User: The target is a cupin domain-containing protein from Clostridia, and every structure and outcome discussed here is a computed prediction, not a laboratory measurement.
Target sequence: MIRRKDELTKVVGPIEGGKGNITRELLIEGDELKNQAKVFAKLSVPVGGSVGLHEHNKDYEVYYILSGKGEVLDGDKIVQVNEGDVVYAINTKHYIENIGDEELVFLAVIINL
Starting antibody Fv, each chain numbered sequentially from its own first residue: VH: EVQLVESGGGLVQPGGSLRLSCAASGYDIDQGKTNWVRQAPGKGLEWMGWIHLSIDKIIYADSVKGRFTFSLDTSKSTAYLQMNSLRAEDTAVYYCARTLTGVILAYWGQGTLVTVSS VL: DIQMTQSPSSLSASVGDRVTITCKASQNIDDNLAWYQQKPGKAPKALIYSASKLESGVPYRFSGSGSGTDFTLTISSLQPEDFATYYCQQNYDYPYTFGQGTKVEIK

In silico complex, binder last:
Amino acid sequence: MIRRKDELTKVVGPIEGGKGNITRELLIEGDELKNQAKVFAKLSVPVGGSVGLHEHNKDYEVYYILSGKGEVLDGDKIVQVNEGDVVYAINTKHYIENIGDEELVFLAVIINL
Amino acid sequence: EVQLVESGGGLVQPGGSLRLSCAASGYDIDQGKTNWVRQAPGKGLEWMGWIHLSIDKIIYADSVKGRFTFSLDTSKSTAYLQMNSLRAEDTAVYYCARTLTGVILAYWGQGTLVTVSS
Amino acid sequence: DIQMTQSPSSLSASVGDRVTITCKASQNIDDNLAWYQQKPGKAPKALIYSASKLESGVPYRFSGSGSGTDFTLTISSLQPEDFATYYCQQNYDYPYTFGQGTKVEIK
Repeated sequence: MIRRKDELTKVVGPIEGGKGNITRELLIEGDELKNQAKVFAKLSVPVGGSVGLHEHNKDYEVYYILSGKGEVLDGDKIVQVNEGDVVYAINTKHYIENIGDEELVFLAVIINL
Repeated sequence: EVQLVESGGGLVQPGGSLRLSCAASGYDIDQGKTNWVRQAPGKGLEWMGWIHLSIDKIIYADSVKGRFTFSLDTSKSTAYLQMNSLRAEDTAVYYCARTLTGVILAYWGQGTLVTVSS
Repeated sequence: DIQMTQSPSSLSASVGDRVTITCKASQNIDDNLAWYQQKPGKAPKALIYSASKLESGVPYRFSGSGSGTDFTLTISSLQPEDFATYYCQQNYDYPYTFGQGTKVEIK
């Protein structure tokens, strides 16, 4: 099965109390996730936008940065992330903020434990 | 319109304490980063750190860590800089500054002068 | 910490002159550099972000260039209101350090 980019389900709104409206394009969804993942989506964060501070329990989250410039919490450190970087969050609070001057785009995957 | 107004500067003796205020208007102060920057007389700018309430994070530059504390009062739309154990080298104009997008400091207050002298 | 070194520390110039100010980072910062203008008794004003992009409302006679460690602010034709001190600031890694400043004075 091939899903074309213009056929993706889009969900627009704030995420985890962050700033701005985040566009989530669902790459696979519903029964396709096989109860193994909660999210498998491409996220687009507007300039100055963010996915708010949140914590993972009984799951973990991976971001793969496709374009733009982000800022994340990695343990106690605030770290810049760029195209090609990977964020891995398990048993910790994290967020991501768009600190660039164009859209921050990343793949987001939340895997059940 | 975004505005920032510092207040609370003045003359203080070494070892003393002072609290600066940064009154903010035209935006939601609990979103984003409120930065503090100081400038000693005849010297350059020194970034002191920021507070970002919505992610529960404060970053201090090493020069002020331990002696200075950042805080916010969202009900008053005001940021605070508490300065303790003041020294002569803390004599400076203190600015609050802010981004709305990105990391550039696009909005600055007018500054408030702190003089530490016996 | 990332050290930012500006050159020159001061310069004298006439209205209409082309002025060039440089900023050198102690390590690669990609394009994560901003330029600020400060007039005596005033707060700094943002001019350039991302090394080369003009902030809204900044005249086109200002331009920025560079990436990595070497950056340049250029004023193509100096105007009377441009006599000020200019600062670079890196925003690649905390602490977000400023250069020591470059004072542009009337000749």
The first round makes one substitution in CDR-H2, heavy K57F. What does it do?

Model: Predicted affinity rises, so F57 joins the parent sequence. Heavy K57 lies against target L73 and I78, and its side chain hydrogen-bonds to the backbone of D76. F57 gives up that hydrogen bond but packs on L73, I78 and D76. The likely reason is that a flat, greasy ring suits the hydrophobic L73 and I78 better than a charged chain does.

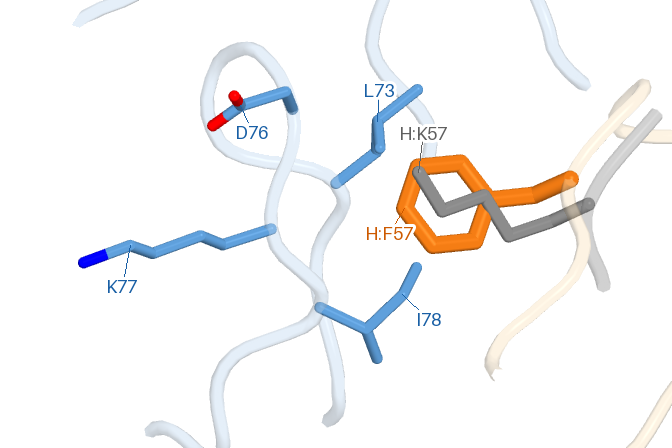
Heavy K57F beside target L73, D76, K77 and I78, with the old side chain gray, the new one orange and the target's residues blue. Dashes in these pictures mark polar contacts in a single prediction; the text goes by what most predictions agree on, which may be fewer bonds.

User: Next come two substitutions together, heavy Q31L in CDR-H1 and heavy V103L in CDR-H3. How does the pair fare?

Model: The pair is predicted to be beneficial, and both changes are kept. Neither Q31 nor L31 holds a steady contact here. At 103, valine and leucine both pack on target I99, and leucine is the larger of the two. Nearby, heavy T101 shifts from V47 to G100 and D101, and the backbones of heavy G102 and target I99 form a hydrogen bond. A fuller hydrophobic contact at I99 may help, but this round cannot divide the credit.

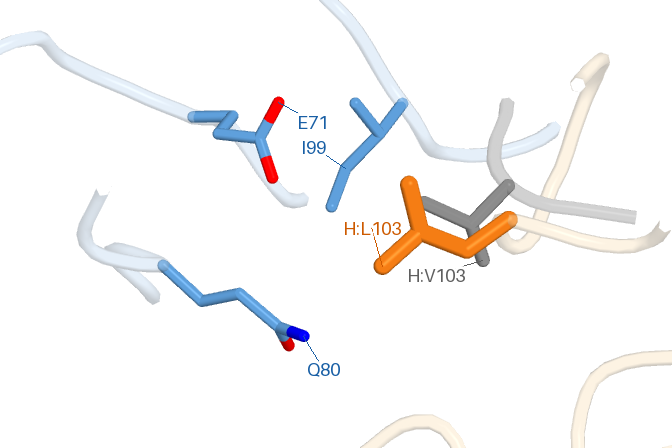
Heavy V103L beside target E71, Q80 and I99.

User: Heavy H52Y is the substitution in the following round, in CDR-H2. What happens?

Model: Y52 is predicted to be helpful and enters the parent sequence. H52 only grazes target E97, whereas Y52 both packs on it and hydrogen-bonds to it. Heavy L31 now also rests on target K19 and bonds to it through its own backbone. Tyrosine probably suits this spot because it brings a broad ring and a polar hydroxyl to an acidic neighbor.

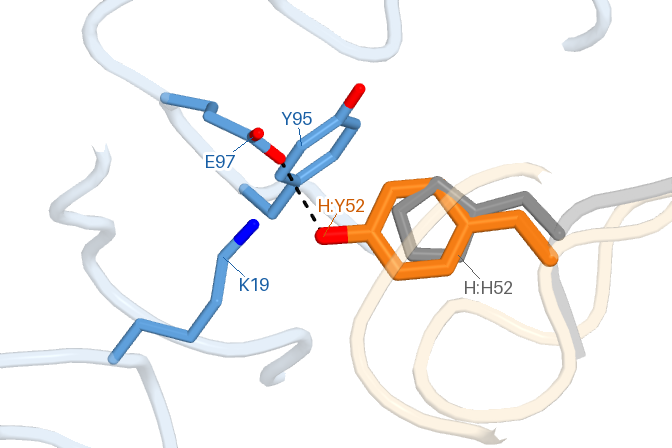
Heavy H52Y beside target K19, Y95 and E97.

User: Now heavy G102W, at the CDR-H3 glycine whose backbone pairs with I99. Does the large ring pay off?

Model: No, predicted affinity falls, and G102 stays. W102 keeps the backbone bond to I99 and adds contacts with target K69, G100 and D101, including a hydrogen bond to D101. Yet light D31 loses its salt bridge with K69, and light N32 loses its hydrogen bond to the same lysine. The bulky side chain perhaps costs more polar pairing at K69 than its own contacts return.

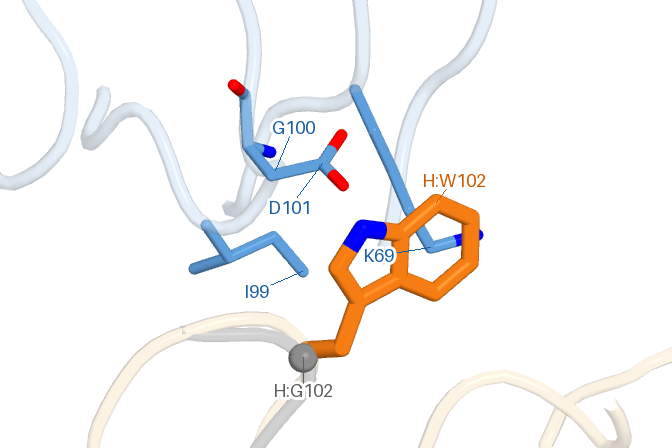
Heavy G102W beside target K69, I99, G100 and D101.

User: On the light chain, Y92R and Y94L are made together in CDR-L3. What is the effect?

Model: The pair is predicted to be neutral, and the parent sequence keeps both tyrosines. Position 92 makes only a slight contact with target Q80, as tyrosine or as arginine. Y94 lightly touches E71 and I78, and L94 keeps just the I78 side. With so little contact at stake, a small effect is unsurprising.

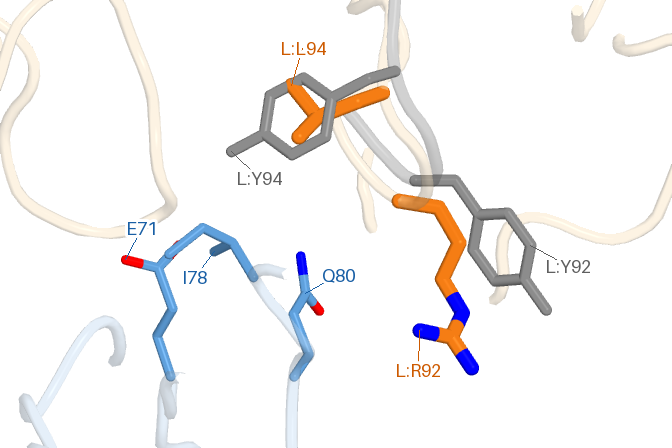
Light Y92R and Y94L beside target E71, I78 and Q80.

User: Light K53R, in CDR-L2, swaps one basic residue for another. Is there a difference?

Model: Hardly any: the substitution is predicted to be harmless but no improvement, so K53 remains. Lysine packs on target D101 and forms a salt bridge with it; arginine keeps the salt bridge without the steady packing. The preserved positive charge facing an acid probably explains the similar result.

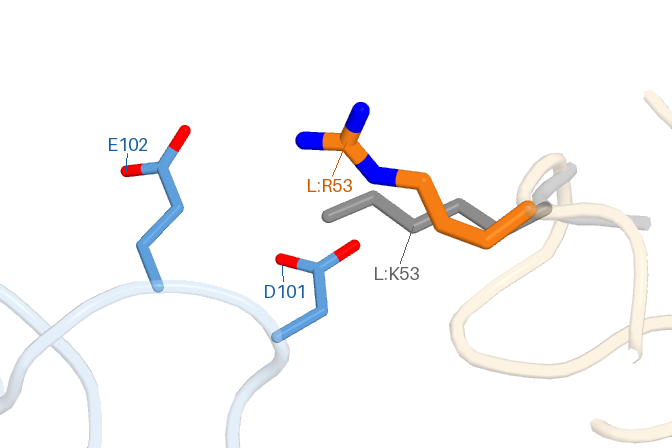
Light K53R beside target D101 and E102.

User: Two CDR-H2 substitutions share the next round, heavy D56N and heavy I59T. What do they do?

Model: Together they are predicted to be strongly deleterious, and the parent sequence is unchanged. D56 lightly touches target L53 and I59 lightly touches I78; N56 and T59 hold neither contact steadily. Replacing greasy isoleucine with smaller, polar threonine could weaken the fit near I78, but such faint contacts do not account for so large a drop, and the pair leaves the blame unassigned.

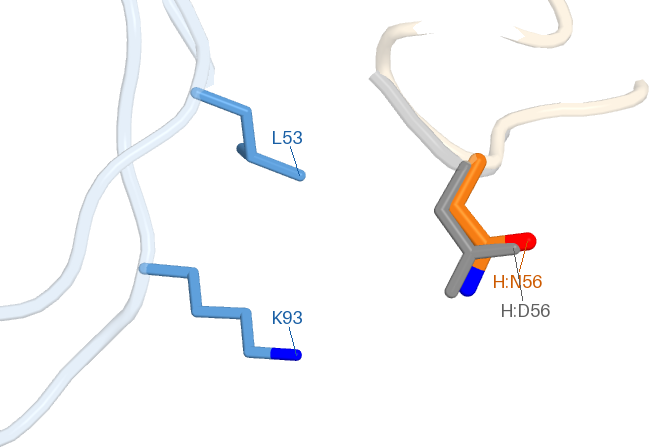
Heavy D56N beside target L53 and K93.

User: Heavy L103V puts the starting valine back at the CDR-H3 tip. How does that compare with leucine?

Model: Predicted affinity falls by a wide margin, so L103 stays. V103 still packs on target I99, but the backbone bond between heavy G102 and I99 disappears, as does the hydrogen bond from light Y49 to D101. Heavy T101 also trades D101 for V47. Valine is probably too short to support this arrangement. Since this substitution stands alone, it shows that leucine matters here, at least in the current parent sequence.

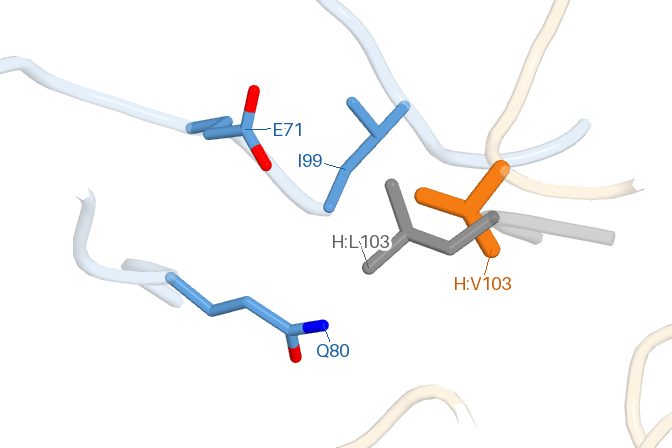
Heavy L103V beside target E71, Q80 and I99.

User: Just before that leucine, heavy L100G and heavy T101I are changed together. What follows?

Model: Predicted affinity rises, and both substitutions are carried forward. Position 100 has no steady target contact before or after. T101 packs on target G100 and D101; I101 packs on V47 and D101, while light K53 no longer packs on D101. Isoleucine against V47 is a sensible hydrophobic match, though the glycine may contribute too, and the two are never separated.

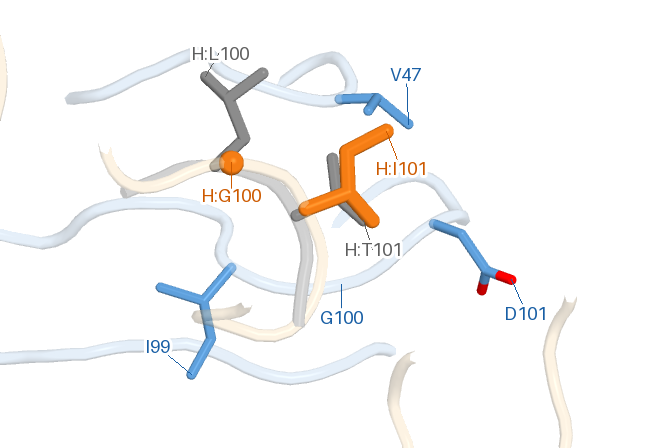
Heavy L100G and T101I beside target V47, I99, G100 and D101.

User: Heavy L103Y is now paired with light Y94W. Do two large aromatic residues help?

Model: They are predicted to be harmful, and the parent sequence stands. Y103 keeps I99 and adds packing on target E71 and Q80, with a hydrogen bond to E71. W94 packs on I78 more firmly than Y94 does. On contacts alone this looks like a gain, so the contacts do not explain the loss. It is a useful warning that more contacts need not mean tighter predicted binding.

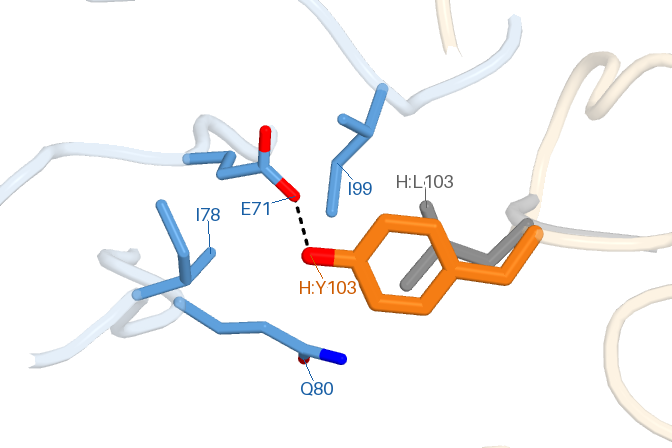
Heavy L103Y beside target E71, I78, Q80 and I99.

User: The opposite approach, then: heavy L103G with light Y49G, removing both side chains. What is the result?

Model: Predicted affinity drops sharply, and neither glycine is kept. G103 only skims target I99, and G49 loses both the packing and the hydrogen bond that Y49 makes with D101. Light K53 regains packing on D101, while the backbone bond from light N91 to Q80 is lost. Glycine has no side chain to fill either place, which probably matters, though the shares of the two positions are unknown.

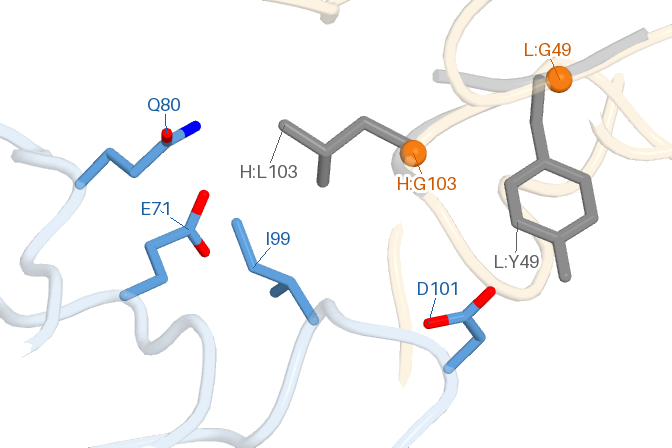
Heavy L103G and light Y49G beside target E71, Q80, I99 and D101.

User: Two charged CDR1 positions change next, heavy K33E and light D31Y. What does that do?

Model: The pair is predicted to be deleterious, so K33 and D31 remain. In the parent sequence, K33 forms a salt bridge with target E71, and D31 forms one with K69. With the substitutions, the antibody sits differently on the target: E33 pairs with R24, and Y31 has no steady contact. An acid at 33 would face E71 with like charge, which may be why the original placement is abandoned.

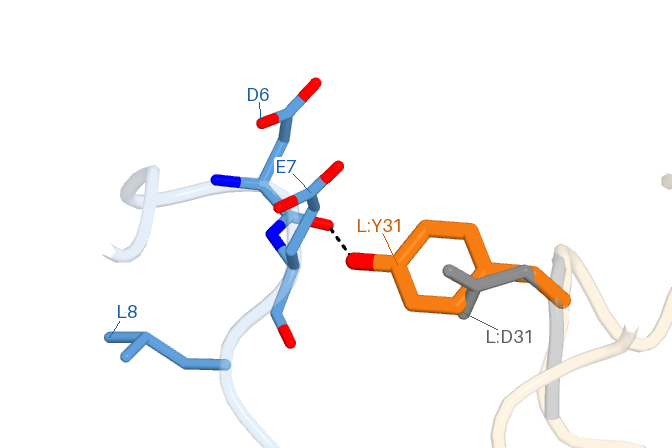
Light D31Y near target D6, E7 and L8, with the old binder laid onto the new pose.

User: Heavy D56I is tried by itself in CDR-H2. Does a hydrophobic residue change much there?

Model: It is predicted to be neutral, and D56 stays. I56 packs on target L53, which D56 only brushes. That hydrophobic match brings no predicted gain, so the contact seems to be worth little. The result also shows that losing the aspartate is not harmful in itself.

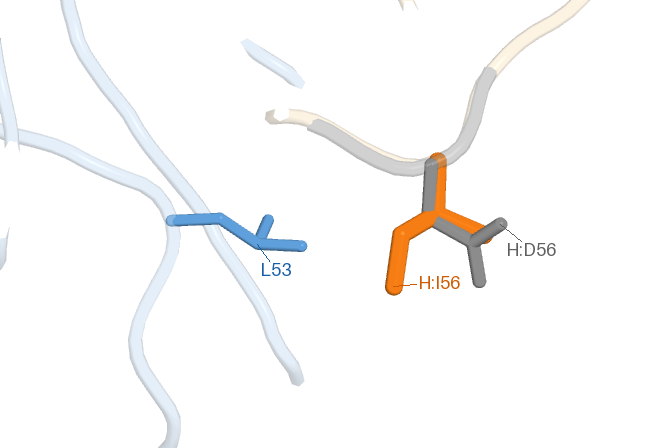
Heavy D56I beside target L53.

User: Then heavy I55R in CDR-H2 comes together with heavy L103M in CDR-H3. How do they do?

Model: Predicted affinity falls steeply, and both are dropped. I55 packs on target Y95 and L103 on I99. For the changed pair, the model offers no placement reliable enough to read contacts from. Putting a charge where I55 meets an aromatic ring is a plausible cause, but methionine at 103 changes too, so the question stays open.

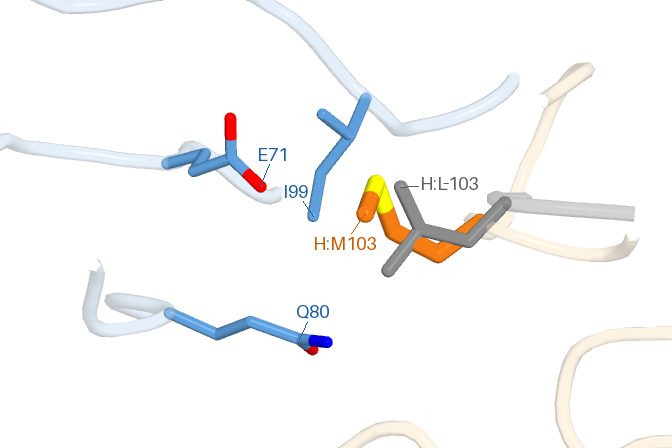
Heavy L103M beside target E71, Q80 and I99.

User: Light Y49R exchanges a framework tyrosine for a basic residue. What is the outcome?

Model: The exchange is predicted to be neutral, and Y49 is retained. Y49 packs on target D101 and hydrogen-bonds to it; R49 packs there too and forms a salt bridge, while light K53 regains its packing on D101. Both side chains can satisfy the acid, which likely explains the even result.

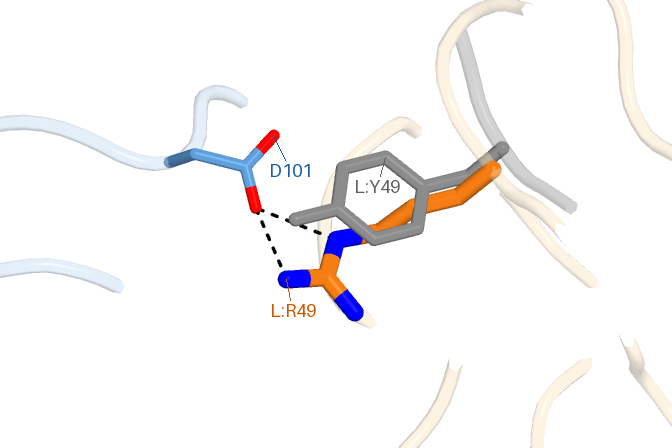
Light Y49R beside target D101.

User: Back in CDR-H2, heavy Y52F and heavy I59L are made together. What happens?

Model: Predicted affinity falls, and the parent sequence keeps Y52 and I59. F52 loses both the hydrogen bond and the packing with target E97 and packs on Y95 instead. L59 loses the light touch that I59 has on I78. Phenylalanine lacks the hydroxyl that can bond to E97, a likely part of the loss, though I59L may share in it.

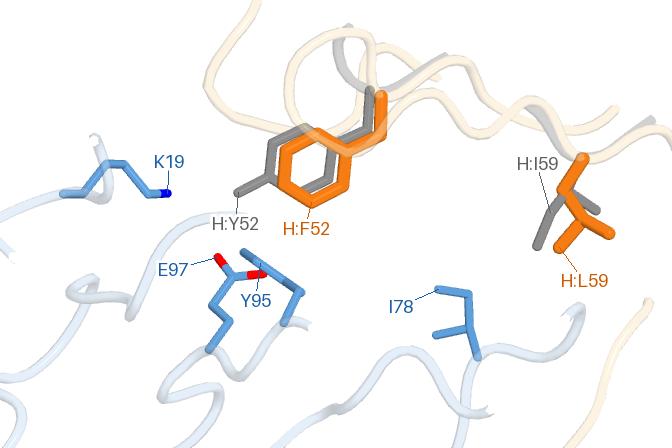
Heavy Y52F and I59L beside target K19, I78, Y95 and E97.

User: Which design does that leave as the best?

Model: The one carrying heavy Q31L, H52Y, K57F, L100G, T101I and V103L, with the light chain unchanged. Its predicted affinity is far above that of the start, and its modelled interface is confident.
Final design: VH: EVQLVESGGGLVQPGGSLRLSCAASGYDIDLGKTNWVRQAPGKGLEWMGWIYLSIDFIIYADSVKGRFTFSLDTSKSTAYLQMNSLRAEDTAVYYCARTGIGLILAYWGQGTLVTVSS VL: DIQMTQSPSSLSASVGDRVTITCKASQNIDDNLAWYQQKPGKAPKALIYSASKLESGVPYRFSGSGSGTDFTLTISSLQPEDFATYYCQQNYDYPYTFGQGTKVEIK

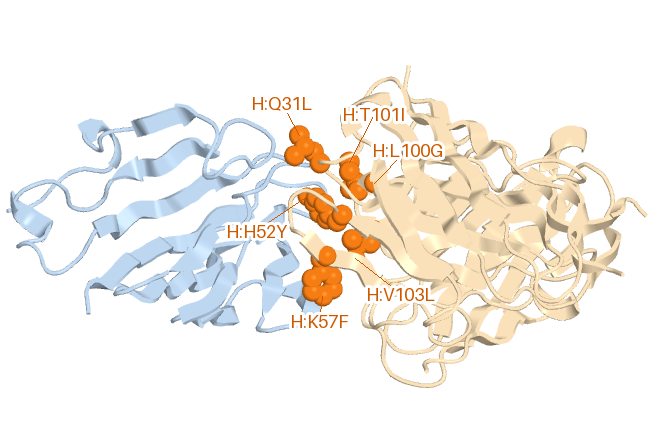
The whole final complex, with the target pale blue, the binder pale orange and the side chains that differ from the start shown as orange spheres.

User: So what does this target want from a binder?

Model: The predictions favor a hydrophobic core ringed by matched charges. On the heavy chain, position 103 wants leucine against I99: valine alone is much worse, and glycine, tyrosine and methionine all sit in pairs that lose. Position 57 favors phenylalanine over lysine against L73 and I78. Position 52 wants tyrosine, whose ring and hydroxyl both serve E97. Isoleucine at 101 is favored together with glycine at 100, and G102 should stay small.

For charge, keep heavy K33 facing E71 and light D31 facing K69; changing both is unfavorable. Around D101, a basic residue at light 53 works, and light 49 accepts tyrosine or arginine, while glycine there appears only in a losing pair.

Heavy 56 tolerates isoleucine, and light 92 and 94 tolerate arginine plus leucine. Be wary of altering heavy I55 or I59, since every pair that does so loses, though neither is tested alone. Above all, avoid judging a substitution by the number of contacts it adds: W102 and Y103 both gain contacts in rounds where predicted affinity falls.